Mutating a nanobody against a RING-type E3 ubiquitin transferase

The target is a RING-type E3 ubiquitin transferase from Pentapetalae.

Target sequence: MSPIVGSKQAEQLKQDGNSYFQKNRFGAAIDAYTEAITLCPNVPIYWTNRALCHRKRNDWQRVEEDCRKAIQLDHNSVKAHYYLGLALLQKEQYAEGVRELEKVSHCLLHMFKYLSGKWQLSIHQIGT

Starting nanobody, numbered sequentially: QVQLQESGGGLVQTGGSLRLSCKASGRTSGIVLMAWSRQAPGKQREFVASIFLVPGIPYYSGSVKGRFTVSRDNAKETVYLQMNDLKPEDSAVYYCAAILLGELDSKKDVGLYWGRGTQVTVSS

All structures and binding outcomes here are computed predictions, not measurements.

1. Problem: Could Leu33→Phe/Gly111→Gln cost the starting binder some of its grip? Solution: No, the predicted grip tightens, and this design becomes the incumbent. In CDR1, Leu33 touches only target Leu108, whereas the larger Phe also reaches Leu109 and Phe112 on the same hydrophobic helix face. Neither Gly nor Gln at CDR3 position 111 makes steady contact. Neither mutation is tested alone, so the cause remains open.

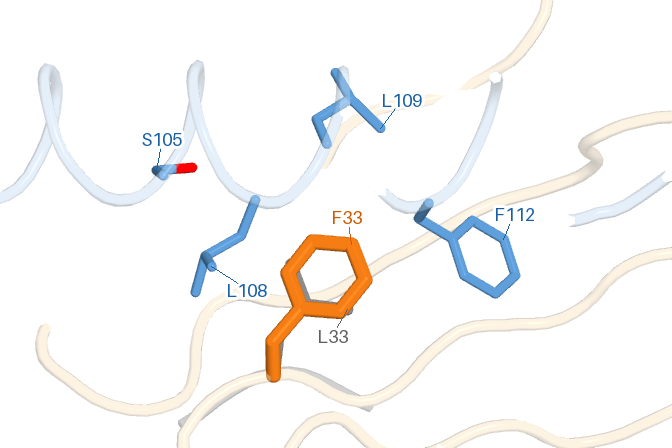
Leu33→Phe beside target Leu108, Leu109 and Phe112, with the old side chain gray, the new one orange and target residues blue. Throughout, dashed lines are the polar contacts of just the one model drawn; the text counts only contacts that most of the models share.

2. Problem: True or false: Ile99→Val/Leu112→Val weakens the incumbent's binding. Solution: False; predicted binding barely shifts, and the incumbent stays. The shortened CDR3 side chains give up target Leu108 and Leu115, respectively, but both keep Phe112, which may suffice.

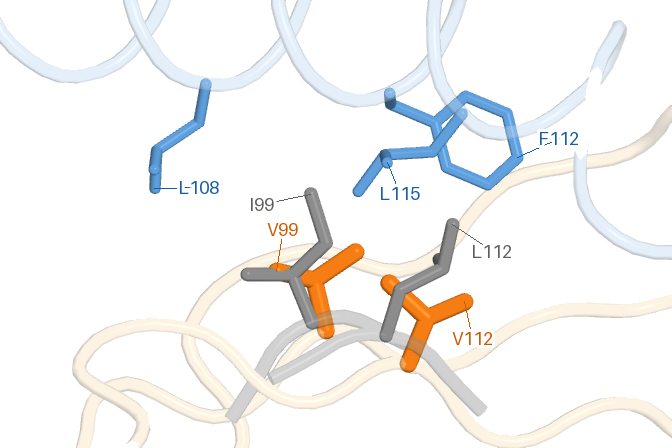
Ile99→Val/Leu112→Val with target Leu108, Phe112 and Leu115.

3. Problem: Is the Val54→Ser/Asp109→Gln variant predicted to bind more strongly? Solution: No, it appears to bind more weakly and is dropped. In CDR2, position 54 trades packing on target Leu86 for a backbone-mediated hydrogen bond to Tyr82. In CDR3, Gln109 hydrogen-bonds to target Lys79 but lacks Asp's complementary charge. Losing either the hydrophobic side chain or the charge could be responsible.

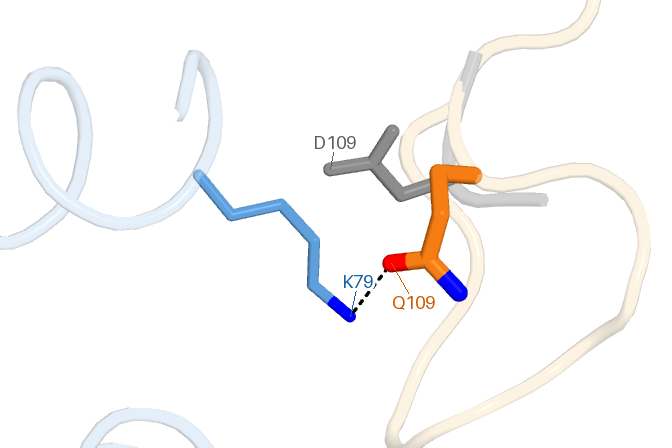
Asp109→Gln beside target Lys79.

4. Problem: Is Pro55→Leu/Gly102→Asn expected to increase affinity? Solution: Yes, an increase is expected, and this becomes the incumbent. Each position keeps its partner: CDR2 Leu55 rests on target Leu101, and CDR3 Asn102 retains the backbone hydrogen bond to target Lys79. Binder Val32, Val54 and Leu101 gain contacts with target Leu108, Leu101 and Lys79, respectively, while binder Ile57 leaves target Glu102. The loops may settle better, though the credit cannot be divided.

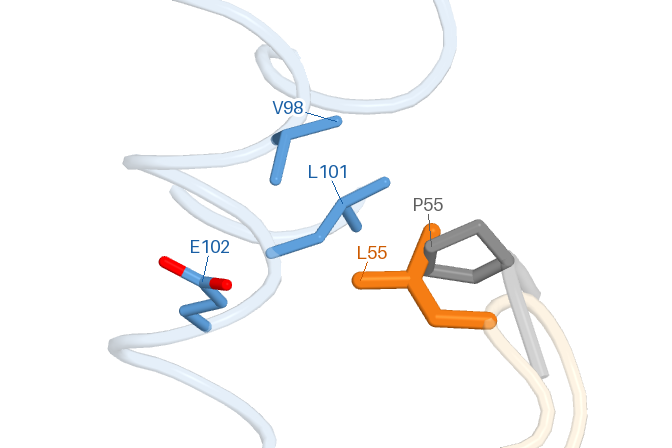
Pro55→Leu near target Val98, Leu101 and Glu102.

5. Problem: Is binding preserved in the Leu55→Thr/Leu101→Ala variant? Solution: No, predicted binding falls sharply, and the incumbent stands. Thr55 loses its hold on target Leu101. In CDR3, Ala101 only grazes target Lys79 and misses Tyr82, both of which Leu covers. Stripping hydrophobic surface from two sites probably explains the fall.

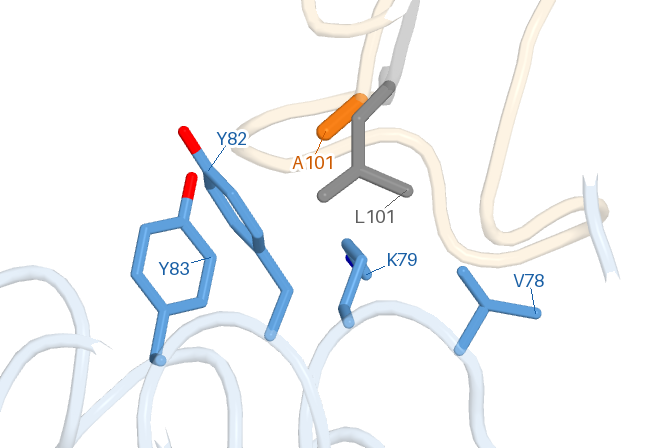
Leu101→Ala facing target Val78, Lys79, Tyr82 and Tyr83.

6. Problem: What does Pro58→Thr/Leu104→Pro do to affinity? Solution: Nothing meaningful in the prediction, so the incumbent remains. CDR2 position 58 has no lasting contact either way, and CDR3 Pro104 keeps Leu's target partners Asn18, Phe21, Asn49 and Leu52. Binder Glu103 loses its salt bridge to target Lys56, apparently without cost.

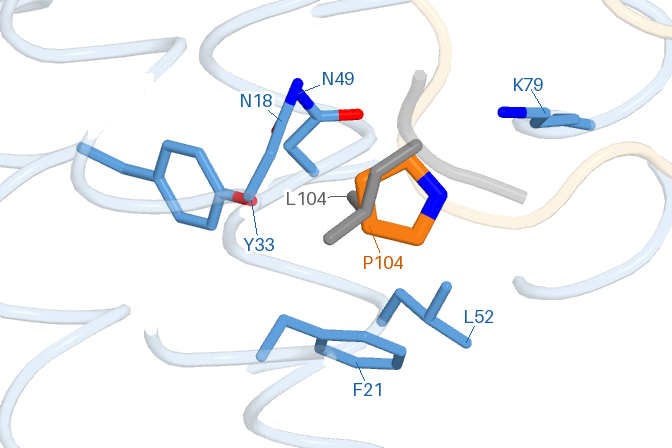
Leu104→Pro among target Asn18, Phe21, Asn49 and Leu52.

7. Problem: Could Glu103→Asp/Asp105→Gly loosen the grip? Solution: No, the modelled grip stays as before, as does the incumbent. In CDR3, the shorter Asp103 loses target Leu52 and Lys56 but keeps its backbone bond to Lys79. Gly105 gives up a hydrogen bond to target Asn18. These polar links may add little because water competes for them.

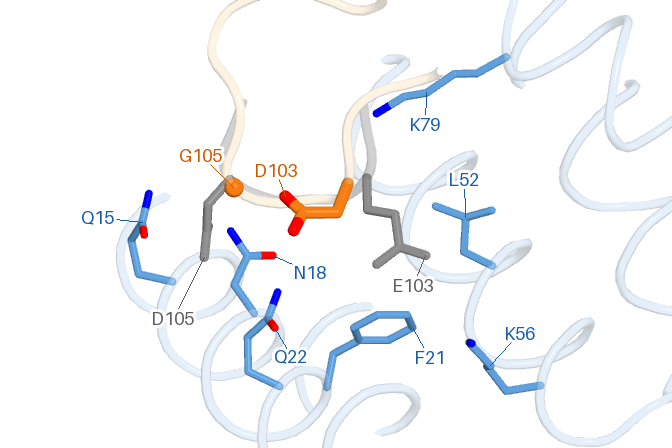
Glu103→Asp/Asp105→Gly near target Asn18, Leu52, Lys56 and Lys79.

8. Problem: True or false: Leu101→Tyr/Asp109→Arg makes a weaker binder. Solution: True, it is predicted to be far weaker and is discarded. Bulky Tyr101 leaves target Lys79 and Tyr82 for Val78 and Leu108. Arg109 also loses target Lys79, plausibly through charge repulsion. Either could hurt, and designs 3 and 5 implicate both positions.

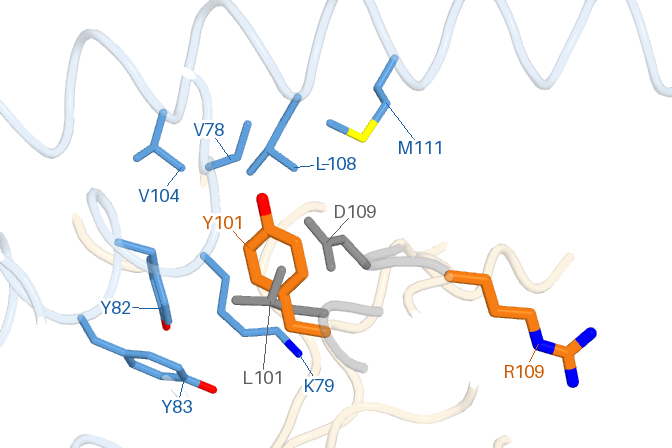
Leu101→Tyr/Asp109→Arg around target Val78, Lys79, Tyr82 and Leu108.

9. Problem: Is the Ser50→Tyr/Tyr59→Asp variant predicted to bind more strongly? Solution: No, it appears comparable, and the incumbent holds. In CDR2, Asp59 abandons target Leu109, while Tyr50 covers that residue, which Ser only brushes, and hydrogen-bonds to target Ser105. One ring may be standing in for the other.

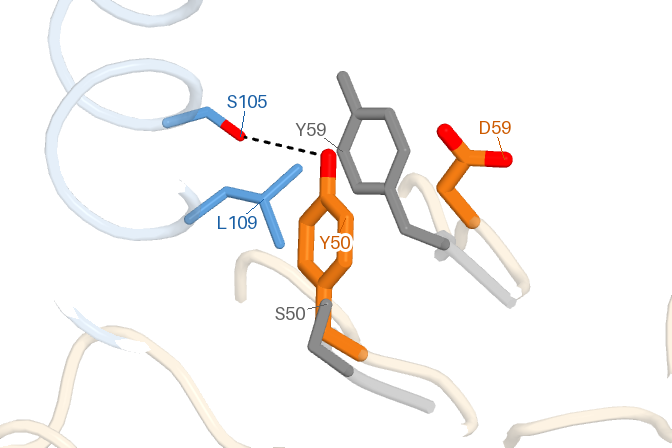
Ser50→Tyr/Tyr59→Asp with target Ser105 and Leu109.

10. Problem: Is Tyr59→Phe/Leu104→Phe expected to increase affinity? Solution: No change is expected, and neither mutation is kept. Phe59 still lies against target Leu109, suggesting the hydroxyl is dispensable. Phe104 keeps target Asn18 and Phe21 but exchanges Asn49 and Leu52 for Gln22, so this site seems to accept varied nonpolar shapes.

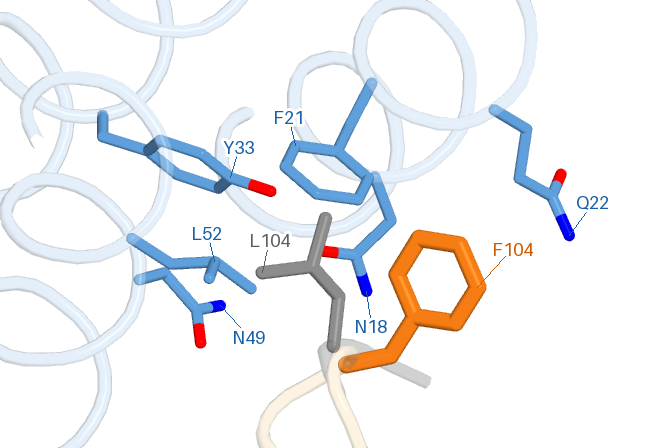
Leu104→Phe near target Asn18, Phe21, Gln22, Asn49 and Leu52.

11. Problem: Is binding preserved in the Phe33→Tyr/Val110→Ile variant? Solution: Yes, it is essentially preserved in the prediction, and the incumbent continues. Both mutations are conservative: Tyr33 keeps target Leu108, Leu109 and Phe112, and CDR3 Ile110 keeps target Met111.

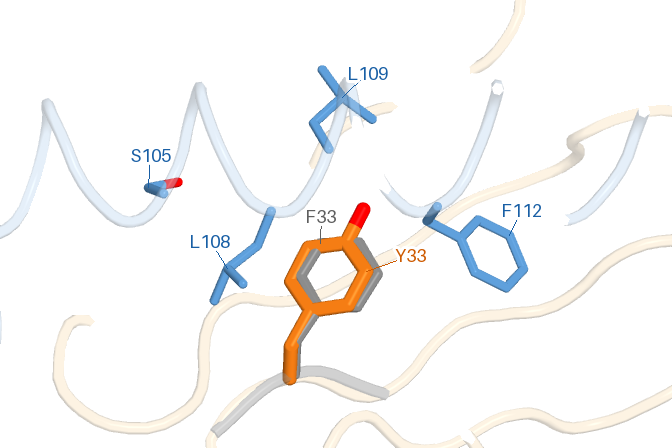
Phe33→Tyr against target Leu108, Leu109 and Phe112.

12. Problem: What does Phe33→Asp/Ile99→Leu do to affinity? Solution: Predicted affinity holds steady, leaving the incumbent in place. Asp33 loses target Leu109 and Phe112, Leu99 loses Phe112, and both keep only Leu108. New hydrogen bonds, from binder Tyr59 to target Ser105 and binder Asp109 to the target Lys79 backbone, might compensate. Still, the contacts poorly explain why a charge is tolerated here, which cautions against crediting Phe33 for design 1.

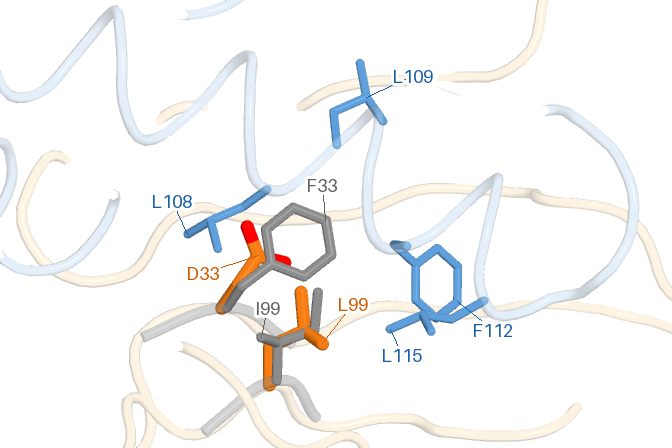
Phe33→Asp/Ile99→Leu beside target Leu108, Leu109 and Phe112.

13. Problem: Could Val54→Leu/Asp105→Asn cost the binder some grip? Solution: No, the computed grip is much the same, and the incumbent stays. Leu54 remains hydrophobic, keeping target Leu101 and adding Tyr82. Asn105 loses the bond to target Asn18 and merely skims Ile45 and Lys79, again suggesting that bond is optional.

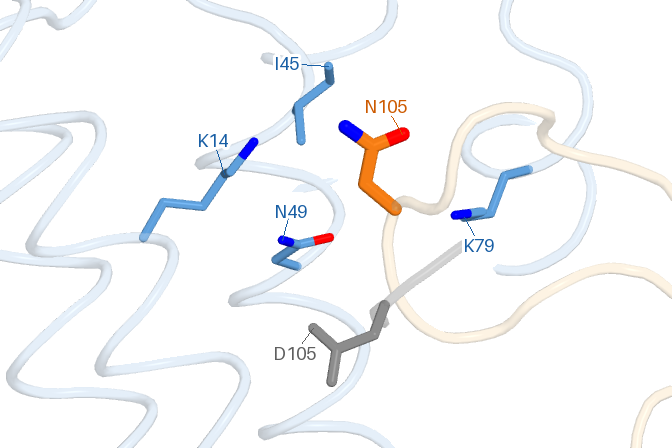
Asp105→Asn near target Lys14, Ile45 and Lys79, with the old binder overlaid on the new pose.

14. Problem: True or false: Ser50→Phe/Phe52→Tyr weakens binding. Solution: True, predicted binding becomes much weaker, and the pair is rejected. The binder shifts position as Phe50 settles on target Ser105, Leu108 and Leu109. CDR2 Tyr52 keeps target Tyr82 and Leu101, hydrogen-bonding to the latter's backbone, but loses Val104, Ser105 and Leu108. Since design 9 tolerates a ring at 50, the added hydroxyl at 52 is suspect, although crowding with the retained Tyr59 is also possible.

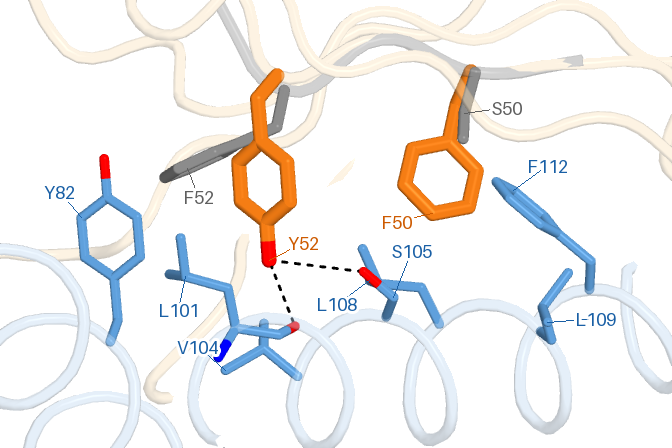
Ser50→Phe/Phe52→Tyr among target Tyr82, Leu101, Val104, Ser105 and Leu108, with the old binder overlaid on the new pose.

15. Problem: Is the Val32→Gln/Tyr59→Phe variant predicted to bind more strongly? Solution: No, it appears to bind far more weakly and is set aside. CDR1 Gln32 keeps target Tyr82 but loses Leu108. The pose moves, carrying Phe59 from target Leu109 to Val98, Leu101 and Glu102, and binder Phe33 off all three former partners. Phe59 is tolerated in design 10, so polar Gln at a hydrophobic site is the likelier cause.

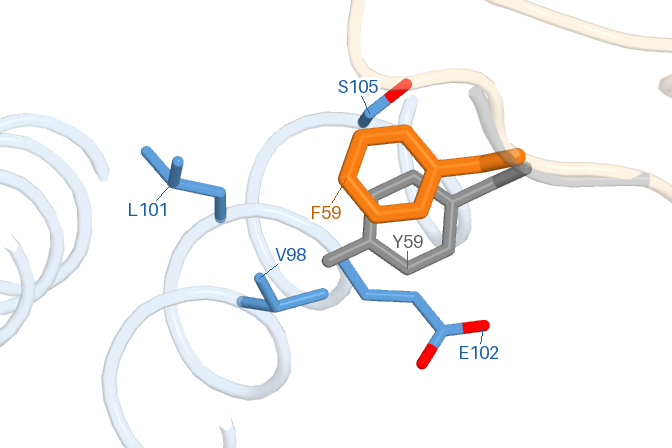
Tyr59→Phe near target Val98, Leu101 and Glu102, with the old binder overlaid on the new pose.

16. Problem: Is Ile99→Tyr/Asp109→Glu expected to increase affinity? Solution: No change is expected, so the incumbent remains. Tyr99 keeps target Leu108 and Phe112, adding Met111 and a hydrogen bond to the Phe112 backbone. Glu109 retains the negative charge and hydrogen-bonds to target Ser77 and the backbone of Val78 and Lys79. Binder Val32 and Leu112 each lose a contact, perhaps offsetting these gains.

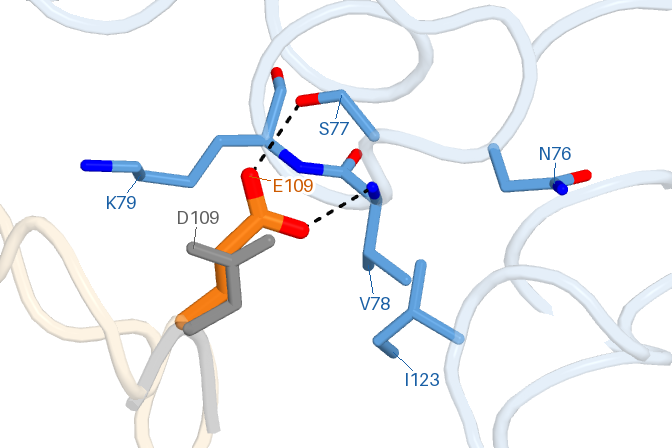
Asp109→Glu beside target Ser77, Val78 and Lys79.

17. Problem: Is binding preserved in the Tyr59→Thr/Asn102→Gln variant? Solution: Yes, predicted binding is about level, and the incumbent is unchanged. The smaller Thr59 still reaches target Leu109. Gln102 loses the backbone bond to target Lys79 and scarcely meets it, so that bond seems nonessential.

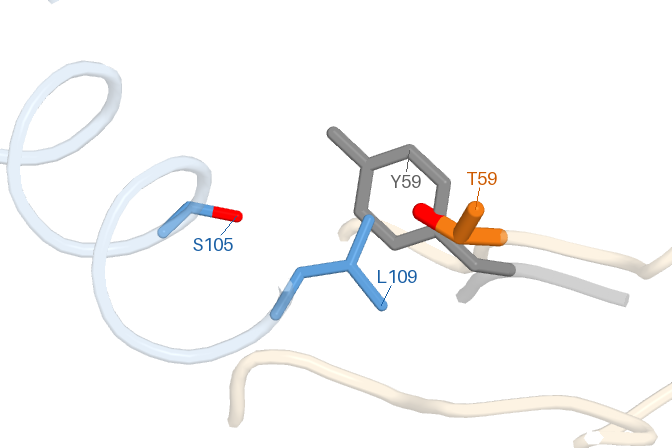
Tyr59→Thr with target Ser105 and Leu109.

The best overall is design 4, carrying Leu33→Phe/Pro55→Leu/Gly102→Asn/Gly111→Gln. It is predicted to bind far better than the starting nanobody, with a confidently modelled interface.

Final sequence: QVQLQESGGGLVQTGGSLRLSCKASGRTSGIVFMAWSRQAPGKQREFVASIFLVLGIPYYSGSVKGRFTVSRDNAKETVYLQMNDLKPEDSAVYYCAAILLNELDSKKDVQLYWGRGTQVTVSS

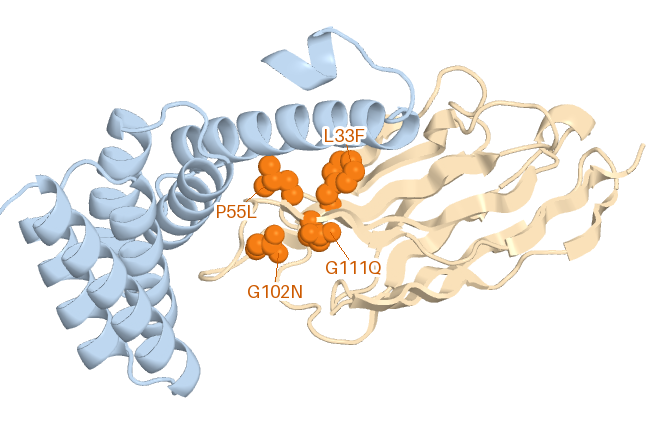
The final complex, with the target pale blue, the binder pale orange and side chains that differ from the start as orange spheres.

What does this target want? The predictions favor hydrophobic coverage of its helical surface at Tyr82 and from Leu101 to Phe112. On the binder, that means Phe at 52, Val at 32, Val or Leu at 54, and Leu at 55 and 101, with framework Phe47 and Trp114 against target Phe112. They also favor Asp or Glu at binder position 109, beside target Lys79. Binder positions 33, 59, 99 and 102 to 105 accept varied side chains, and extra hydrogen bonds alone promise little.

The predictions disfavor polar replacements at binder positions 32, 54 and 55, Tyr at 52, much smaller or larger residues at 101, and a neutral or positive residue at 109. Each of these warnings is an inference, because every mutation is tested alongside another.